# Replacements in a minibinder against a ketosteroid isomerase-like protein

The target is a ketosteroid isomerase-like protein from Pseudonocardiaceae.

Target sequence: MSQPASPREVAESLSKRFRNRSWAELSELYDENAVVEHPFALPQPMRTEGRAALHERFLSAPTRPFEMSWSAEVIYQTDDPEVVIMQYDSTLTAKEGGKTVTGANLLVIRVRDGRIVHSVDFHNHAAFATLME

Starting binder sequence: GLLMRALFKFIKDDLGVPEETTREIIKNIRANYRIILKDLQDGKITKKEFGEKQKAVVFKEMSGYSRKEQEQVWQVHVDTMQTLAI

Predicted structure:
Amino acid sequence: MSQPASPREVAESLSKRFRNRSWAELSELYDENAVVEHPFALPQPMRTEGRAALHERFLSAPTRPFEMSWSAEVIYQTDDPEVVIMQYDSTLTAKEGGKTVTGANLLVIRVRDGRIVHSVDFHNHAAFATLME
Amino acid sequence: GLLMRALFKFIKDDLGVPEETTREIIKNIRANYRIILKDLQDGKITKKEFGEKQKAVVFKEMSGYSRKEQEQVWQVHVDTMQTLAI
């Protein structure tokens, strides 16, 4: 009998789908009522509630004014068996003009029954803001 | 960039502001935003102050318009910047 994916396996799947640009398949990793928070978002902190809202945001990725690549990924298991931390660098390159910015990222991901129920996503929004003007 | 184009489109097309006036509004917003972003990156202001200062610039440059219109322009800014939340 198969068991639900572990928090580490879910984080690995998330990373793989991002790298493969599988935008339509990302929301499947989230619980229907999942909450994602972005405490460092500018101009103000952001909170997204529900798989449906997340799906729409992931599908919008091709329309963003930058390309993304990722590197230096590490997944840490925590003392809480539901929680993993994913650390990585992302490099954003503006589609117009080619301006490139690299920033560090940290995701605190809680997984239950093989799906993400809560994620707190820390990105270097201040560094990336120059790509928006 | 994307932010200024989104603001321009909304102010001109949705609020019906004449193009020449819209260009001047956007020019002033862009100039102020560059200063405010540099201040944040230099550690001179906090993230909370950053957002407050950006909003104040929008309200000042849109001072001839209703509070509702000012809030709508600000919401376009907020929505557009959310694309960086990845």
């Amino acid at each position: 009998m198969s068991q639900p994916a572990s928090p580490r396996e879910v984080a690995e799947s998330l990373s793989k789908r991002f790298r493969n640009r599988s935008w339509a398949e990302l929301s499947e990793l989230y619980d229907e009522n999942a909450v994602v928070e972005h405490p460092f978002a500018l101009p103000q902190p952001m909170r997204t509630e529900g798989r449906a809202a997340l799906h729409e945001r992931f599908l919008s990725a091709p329309t963003r004014p930058f390309e993304m690549s990722w590197s230096a990924e590490v997944i840490y298991q925590t003392d809480d068996p539901e929680v993993v931390i994913m650390q990585y660098d992302s490099t954003l390159t503006a589609k117009e003009g080619g301006k490139t910015v690299t920033g560090a990222n940290l995701l605190v991901i809680r997984v239950r029954d093989g799906r993400i129920v809560h994620s707190v996503d820390f990105h270097n929004h201040a560094a990336f803001a120059t790509l928006m003007e | 960039g994307l932010l200024m184009r989104a603001l321009f489109k909304f102010i001109k097309d949705d609020l019906g502001v004449p193009e020449e006036t819209t260009r001047e509004i956007i020019k002033n917003i862009r100039a102020n935003y560059r200063i405010i972003l540099k201040d944040l990156q230099d550690g001179k202001i906090t993230k909370k102050e950053f957002g407050e200062k950006q909003k104040a610039v929008v309200f000042k440059e849109m001072s001839g318009y209703s509070r509702k219109e000012q809030e709508q322009v600000w919401q376009v800014h907020v929505d557009t910047m959310q694309t960086l939340a990845i």

All structures and binding outcomes here are computed predictions, and none has been measured.

## Leu2Phe/Leu40Gln

The starting binder is the first template, the design to beat. Its Leu2, in helix 1, rests on target Pro65 and Met132, and its Leu40, in helix 2, on target Ala126. Does Leu2Phe/Leu40Gln show enhanced affinity?

No, predicted affinity is diminished, and the template stays. Phe2 keeps both partners, but Gln40 only grazes Ala126, and binder Gln41 loses its hydrogen bond to that residue's backbone. Looser packing along helix 2 may be responsible, though neither replacement is tested alone.

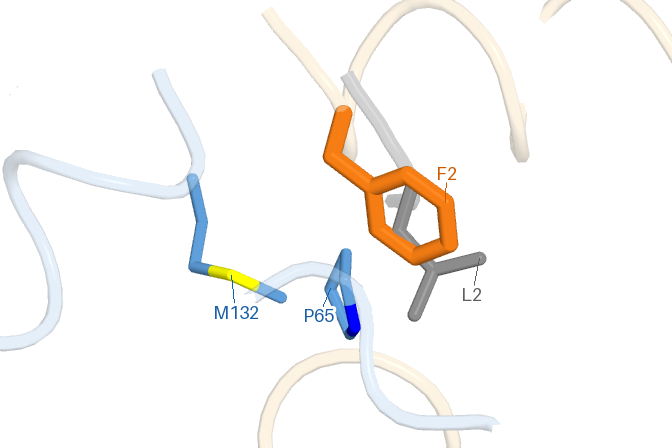
Leu2Phe beside target Pro65 and Met132, with the old side chain gray, the new one orange and target residues blue. In every panel, a dashed line is a polar contact in that particular model; the discussion ignores those that don't recur across predictions.

## Leu2Ser/Leu3Phe/Ile86Lys

Binder Leu2 and Leu3 both touch target Met132. The terminal Ile86 lies against target Phe18, Arg64, Phe66 and Met68. Does Leu2Ser/Leu3Phe/Ile86Lys improve or worsen binding?

It greatly worsens predicted binding and is dropped. Phe3 reaches more of the target, but Ser2 makes little contact, and Lys86 packs only against target Phe18 and Tyr88. A charged side chain probably suits this largely nonpolar site poorly, especially near the positive Arg64.

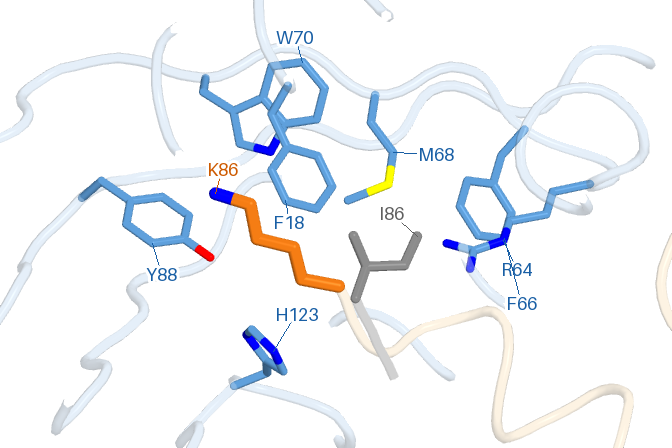
Ile86Lys among target residues including Phe18, Arg64, Phe66, Met68 and Tyr88.

## Leu40Met/Gln82Glu/Leu84Ser

Binder Leu40 touches target Ala126. In helix 4, Gln82 meets target Met46, and Leu84 sits among target Phe66, Phe128 and Met132. Is Leu40Met/Gln82Glu/Leu84Ser worth pursuing?

No, it is predicted to bind far worse. The variant cannot be placed reliably on the target, so its contacts offer no explanation. A small polar serine would plausibly fill leucine's hydrophobic site badly, but the other replacements may contribute.

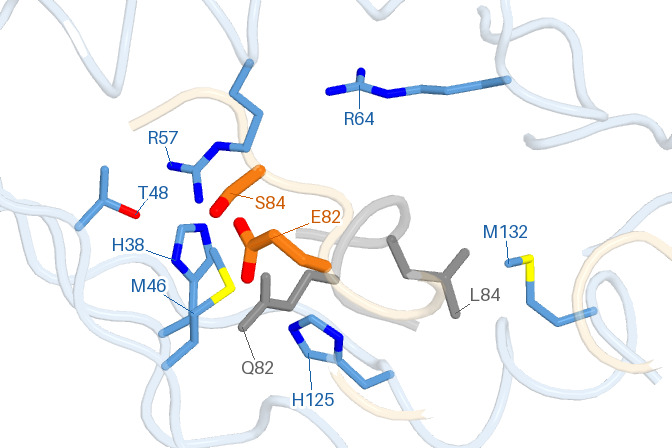
Leu84Ser and Gln82Glu laid onto the template's pose, near target Met46, Arg57, Arg64 and Met132.

## Leu40Phe/Leu84Ala

Binder Leu40 again starts on target Ala126, and Leu84 on target Phe66, Phe128 and Met132. What is the expected outcome of Leu40Phe/Leu84Ala?

Binding is expected to be much diminished, so the template stands. Phe40 still meets Ala126, but Ala84 retains only Met132, and binder Leu3, Leu37 and Gln41 lose contacts too. A methyl group seems too short to reach the target's aromatic rings.

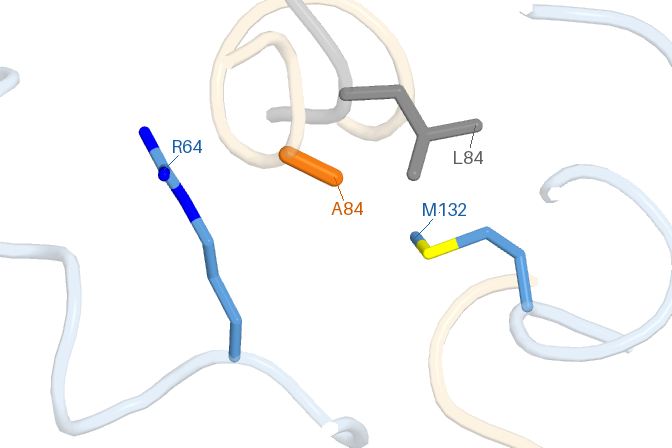
Leu84Ala near target Arg64 and Met132, with the old binder laid onto the new pose.

## Leu37Asn/Gln54Tyr/Gln82Glu

Binder Leu37, in helix 2, covers target Ala129 and Thr130. Gln54, in helix 3, brushes target Pro43, and Gln82 touches target Met46. Does Leu37Asn/Gln54Tyr/Gln82Glu push affinity up or down?

Sharply down, by prediction, and the variant is set aside. No dependable arrangement of the complex emerges to show why. Lost nonpolar packing at position 37 is one candidate, and another is the charge of Glu82, present in both variants that could not be placed.

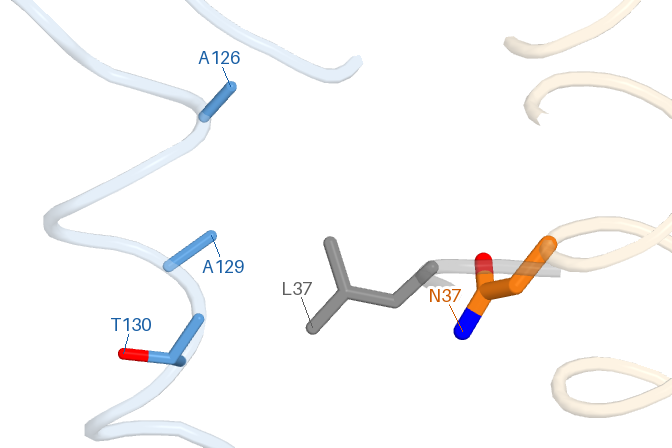
Leu37Asn beside target Ala126, Ala129 and Thr130.

## Gly51Ala/Ile86Ala

Binder Gly51, in helix 3, scarcely reaches target Pro43, while Ile86 occupies the site lined by target Phe18, Arg64, Phe66 and Met68. Does Gly51Ala/Ile86Ala make a better or a worse binder?

A worse one, as modelled, and it is not kept. Ala51 now packs against Pro43, but Ala86 merely skims target His38, Arg64 and His123. The hydrophobic contact lost at the terminus likely outweighs the gain on helix 3.

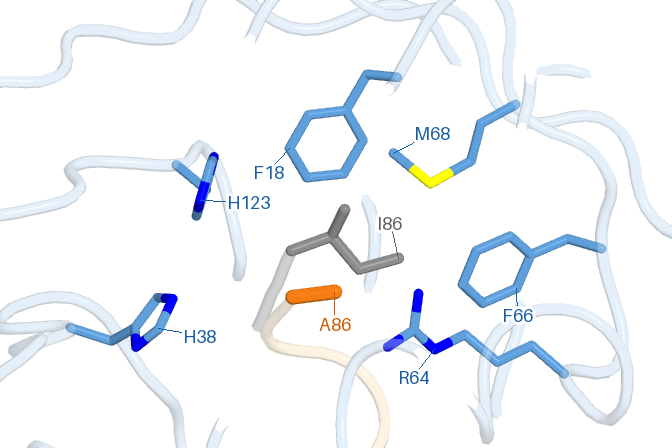
Ile86Ala with target Phe18, His38, Arg64, Phe66, Met68 and His123.

## Leu37Phe/Met81Tyr/Thr83Tyr

Binder Leu37 lies on target Ala129 and Thr130. In helix 4, Met81 spans target Pro43, Ala129 and Met132, and Thr83 hydrogen-bonds through its backbone to target Arg64. Does Leu37Phe/Met81Tyr/Thr83Tyr enhance affinity over the template?

No, computed affinity falls steeply, and the template remains. Phe37 adds target Glu133 and Tyr83 adds target Pro65 and Phe66, but Tyr81 leaves Ala129 and Met132 and leans toward target Leu42. Hydrogen bonds from binder positions 3, 41 and 83 disappear, suggesting that the bulky rings together disturb the fit.

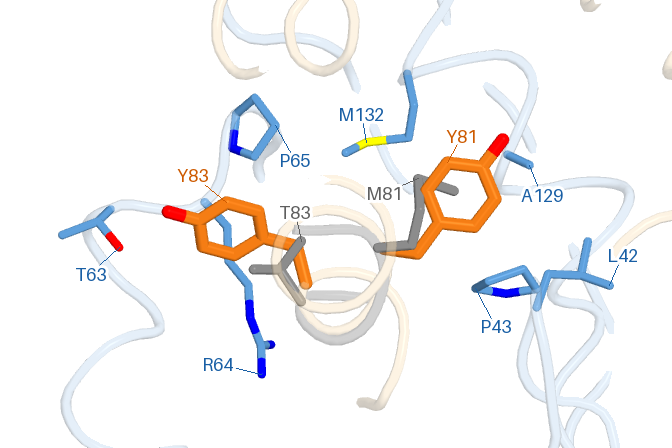
Met81Tyr and Thr83Tyr near target Leu42, Pro43, Arg64, Pro65, Ala129 and Met132.

## Gln41Leu/Lys47Gln

Binder Gln41, in helix 2, hydrogen-bonds to the backbone of target Ala126. Lys47, in helix 3, leans on target loop residues Phe40 and Leu42. Does Gln41Leu/Lys47Gln improve or worsen binding?

It improves predicted binding and becomes the template. Leu41 trades the hydrogen bond for packing on Ala126. Gln47 hydrogen-bonds to the backbone of target Pro39 and Ala41 while touching Phe40 and Pro45, and binder Tyr33 gains a bond to the backbone of target Ala129. A neutral amide pairs well with exposed loop backbone, which may explain the gain, although Gln47 is not tested alone.

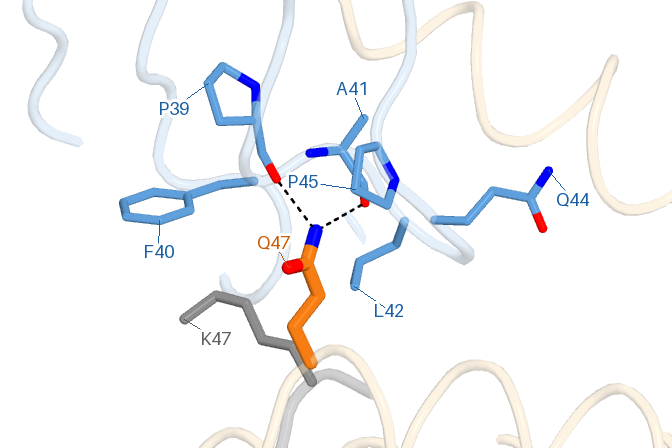
Lys47Gln beside target Pro39, Phe40, Ala41, Leu42, Gln44 and Pro45.

## Phe50Arg/Ala85Val

Binder Phe50, in helix 3, covers target Leu42 and Pro43. Ala85, in the tail, touches target His38 and Met46 and bonds through its backbone to target Arg57. Is Phe50Arg/Ala85Val worth pursuing?

No, its modelled binding is far worse. Val85 keeps the packing, with its backbone bond moving to target Arg64, but Arg50 hardly reaches Leu42 and leaves Pro43. Putting a charge where a ring covered this nonpolar loop is the likelier cost.

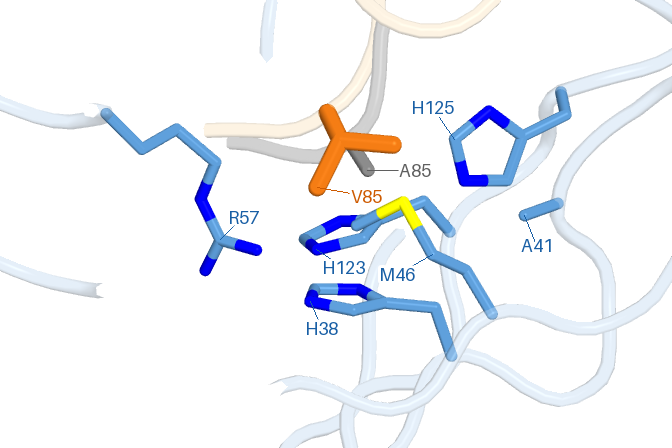
Ala85Val among target residues including His38, Met46 and Arg57.

## Leu84Met/Ile86Met

In this template, Leu84 contacts target Phe66, Phe128, Ala129 and Met132, and Ile86 contacts target Phe18, Arg64 and Met68. What outcome is expected from Leu84Met/Ile86Met?

Binding is expected to be about unchanged, so the template stays. Met84 holds both aromatic rings and adds target Leu92, while Met86 exchanges Met68 for target Trp23 and Ala61. Both sites appear to accept another sizeable hydrophobic side chain.

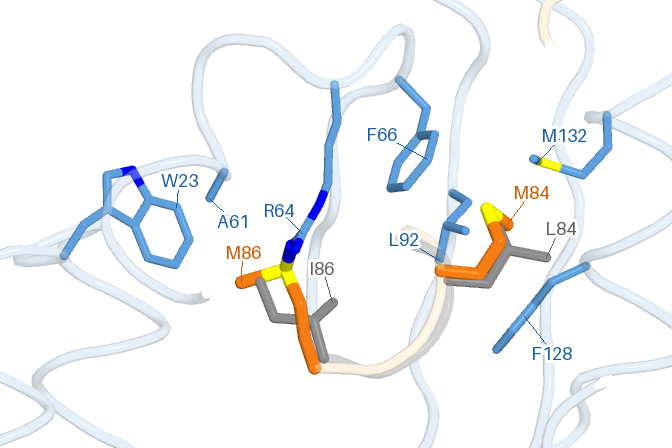
Ile86Met and Leu84Met with target Trp23, Ala61, Arg64, Phe66, Leu92, Phe128 and Met132.

## Leu41Gln/Glu69Ala

Binder Leu41 rests on target Ala126, and Glu69, in helix 4, has no lasting contact with the target. Does Leu41Gln/Glu69Ala move affinity up or down?

Up, in the prediction, and this is the new template. The restored Gln41 regains its bond to the Ala126 backbone. Binder His77 and Met81 recover packing on target Pro43 and Met132, respectively, though binder Tyr33 loses its contacts. The recovered bond may help, while any effect of Ala69 is not explained by direct contact.

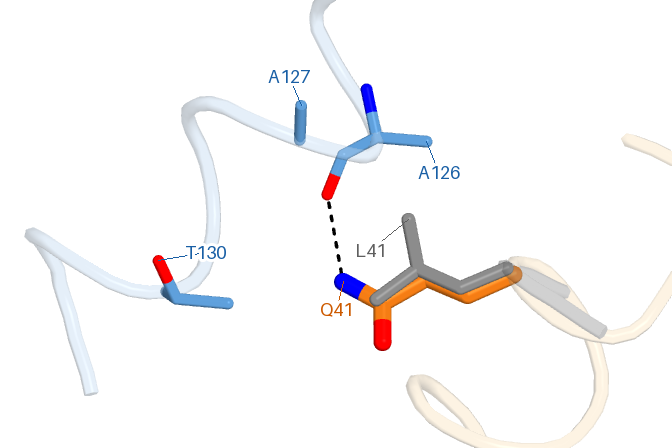
Leu41Gln beside target Ala126, Ala127 and Thr130.

## Leu40Phe/Ile86Asn

Binder Leu40 now bridges target Leu42 and Ala126, and Ile86 lies on target Arg64, Phe66 and Met68. Does Leu40Phe/Ile86Asn give a better or a worse binder?

A worse binder is predicted, and the template is retained. Phe40 keeps both partners. Asn86 hydrogen-bonds to Arg64 and touches target Phe18 and Met68, but leaves Phe66. The new bond may not repay the cost of moving an amide from water into nonpolar surroundings, and the bulk of Phe40 could also matter.

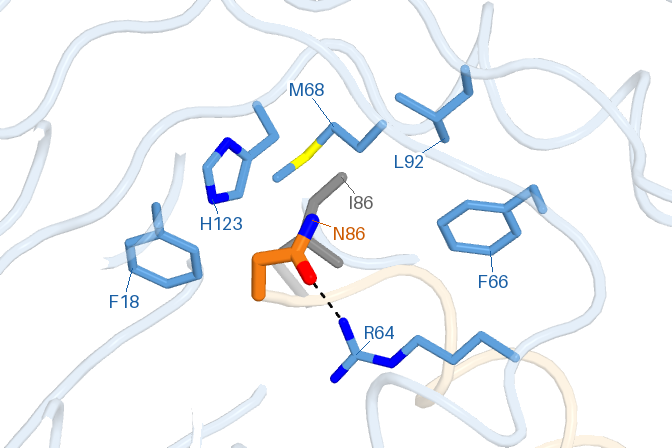
Ile86Asn among target residues including Phe18, Arg64, Phe66 and Met68.

## Leu37Asn/Gln54Tyr/Gln82Tyr

Binder Leu37 sits on target Ala129 and Thr130, Gln54 grazes target Pro43, and Gln82 meets target Met46. Does Leu37Asn/Gln54Tyr/Gln82Tyr show enhanced affinity?

No, predicted affinity is greatly diminished, and the variant is dropped. Tyr82 bonds to the backbone of target Gln44 and Pro45, and Asn37 to target Glu133, while Tyr54 finds no stable partner. However, position 37 loses its packing, and binder Leu40 and Gln41 lose their hold on target Ala126. Loosening helix 2 probably costs more than the new bonds return.

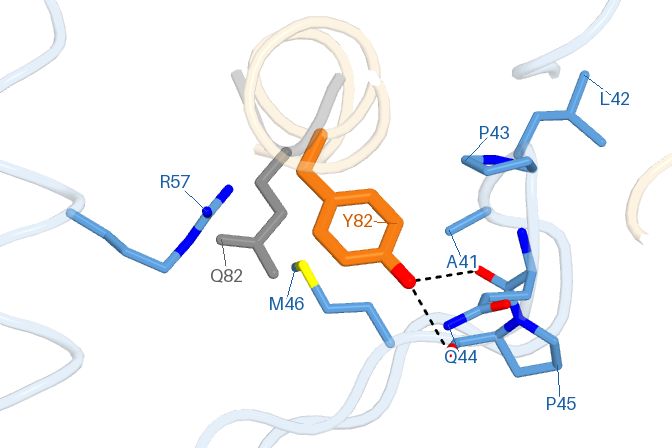
Gln82Tyr beside target Ala41 through Met46 and Arg57.

## His77Leu/Leu84Val

Binder His77, in helix 4, touches target Pro43, and Leu84 nestles among target Phe66, Phe128, Ala129 and Met132. Does His77Leu/Leu84Val improve or worsen binding?

Neither; it looks neutral in the prediction, and the template stays. Leu77 keeps Pro43, and Val84 contacts target Phe66, Leu92 and Phe128. Unlike alanine, valine still reaches both rings, which may be what this site chiefly requires.

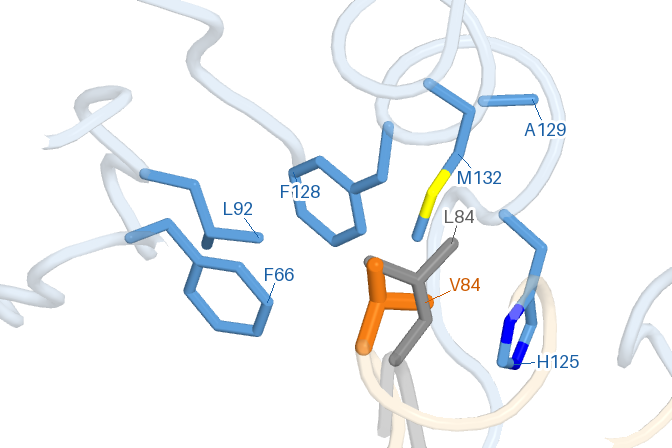
Leu84Val among target residues including Phe66, Leu92, Phe128 and Met132.

## Ile36Ser/Lys48Gln/His77Tyr

Binder Ile36, in helix 2, and Lys48, in helix 3, make no persistent target contact, whereas His77 lies against target Pro43. Is Ile36Ser/Lys48Gln/His77Tyr worth pursuing?

Yes, it is predicted to bind better and becomes the template. Ser36 and Gln48 remain without steady partners, and Tyr77 stays on Pro43. Binder Tyr33 again engages target Ala129 and Glu133, and Leu37 shifts from target Thr130 to Ala126. Tyrosine often stacks well against proline, but indirect effects of the other replacements could equally account for the gain.

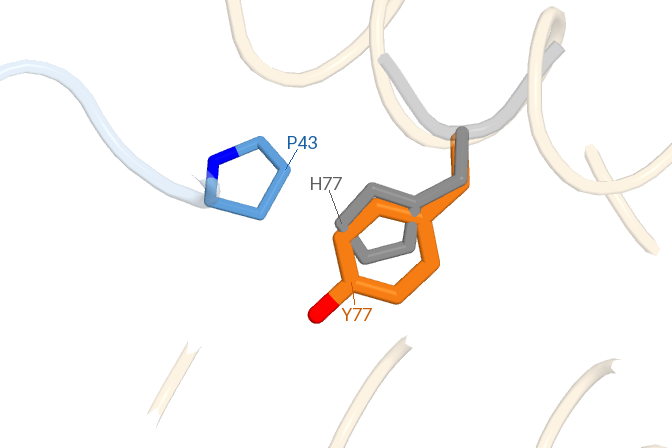
His77Tyr beside target Pro43.

## Leu3Phe/Tyr33Val/Gln41Trp

Binder Leu3 touches target Met132 and shares a backbone hydrogen bond with it. In helix 2, Tyr33 bonds to the backbone of target Ala129, and Gln41 to target Thr130 and the Ala126 backbone. What is the expected outcome of Leu3Phe/Tyr33Val/Gln41Trp?

Diminished binding is expected, so the template holds. Phe3 spreads onto target Pro65, Phe66 and Leu131, Trp41 lies on target Ala126 and Ala127, and Val33 makes only faint contact. All three positions lose their hydrogen bonds, which the added bulk apparently fails to offset.

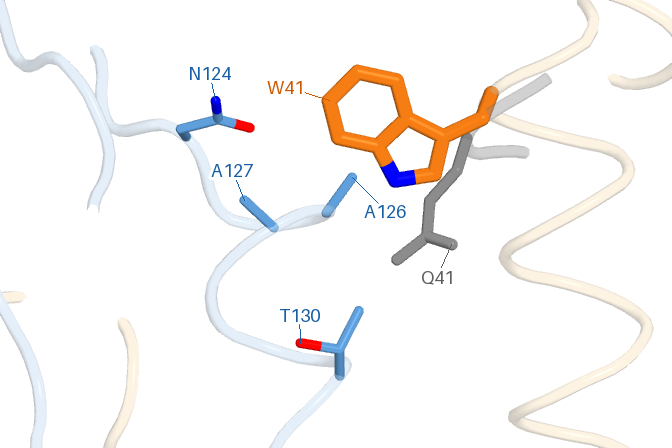
Gln41Trp with target Asn124, Ala126, Ala127 and Thr130.

## Arg34Asn/Thr80Trp

Binder Arg34, in helix 2, just brushes target Glu133, as Thr80, in helix 4, does target Met132. Does Arg34Asn/Thr80Trp push affinity up or down?

In neither direction, as computed, and the template is kept. Asn34 remains peripheral, and Trp80 packs against target Pro65 and Met132, while binder Leu2 loses its backbone bond to Met132. The gain and the loss may cancel.

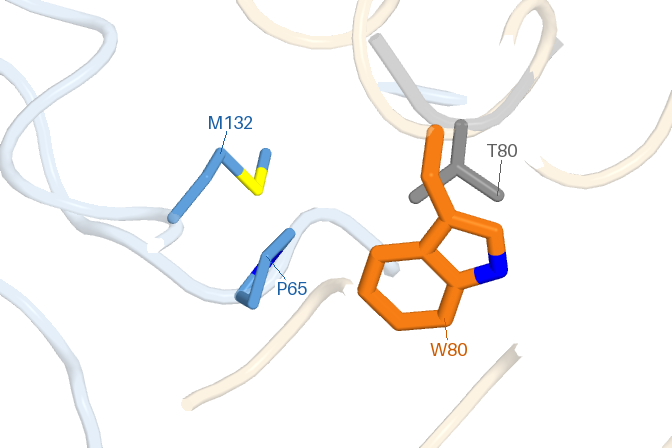
Thr80Trp beside target Pro65 and Met132.

## What this target wants from a binder

The best design carries Ile36Ser/Lys47Gln/Lys48Gln/Glu69Ala/His77Tyr. It is predicted to bind far better than the starting binder, with a confidently modelled interface.

Final binder sequence: GLLMRALFKFIKDDLGVPEETTREIIKNIRANYRISLKDLQDGKITQQEFGEKQKAVVFKEMSGYSRKAQEQVWQVYVDTMQTLAI

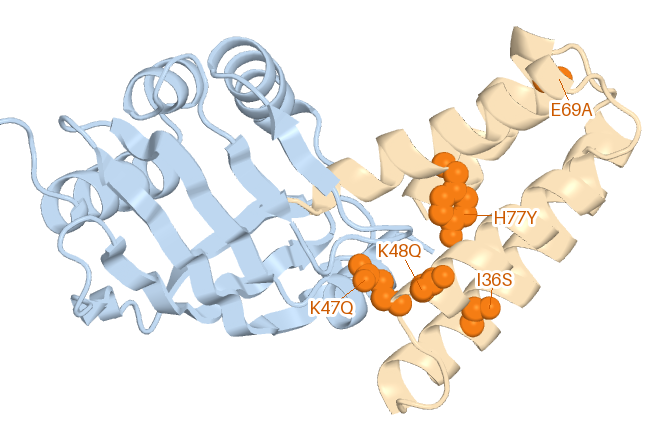
The whole final complex, with the target pale blue, the binder pale orange and side chains that differ from the start as orange spheres.

Every step combines replacements, so preferences at single positions are inferences. The predictions favor hydrophobic side chains at the binder's C-terminal end. Position 84 accepts leucine, methionine or valine against target Phe66 and Phe128, and position 86 accepts isoleucine or methionine in the site around target Phe18, Arg64 and Met68.

Along the target loop from Pro39 to Pro45, they favor binder Gln47 to hydrogen-bond with the backbone, with Phe50, Trp74, Tyr77, Val78 and Met81 clustered around target Pro43. On the target helix from Ala126 to Met132, they favor packing by binder Leu37 and Leu40, flanked by hydrogen bonds from Tyr33 and Gln41, although one improved design lacks the Gln41 bond. Binder Leu2 and Leu3 cover target Met132, and binder Arg5 forms a salt bridge with target Glu96.

The predictions disfavor designs with alanine or polar residues at binder positions 84 and 86, asparagine at 37, arginine at 50 or glutamate at 82. They also give little reason to add large rings where these displace existing hydrogen bonds, since a new contact seems to help only when the rest of the interface stays seated.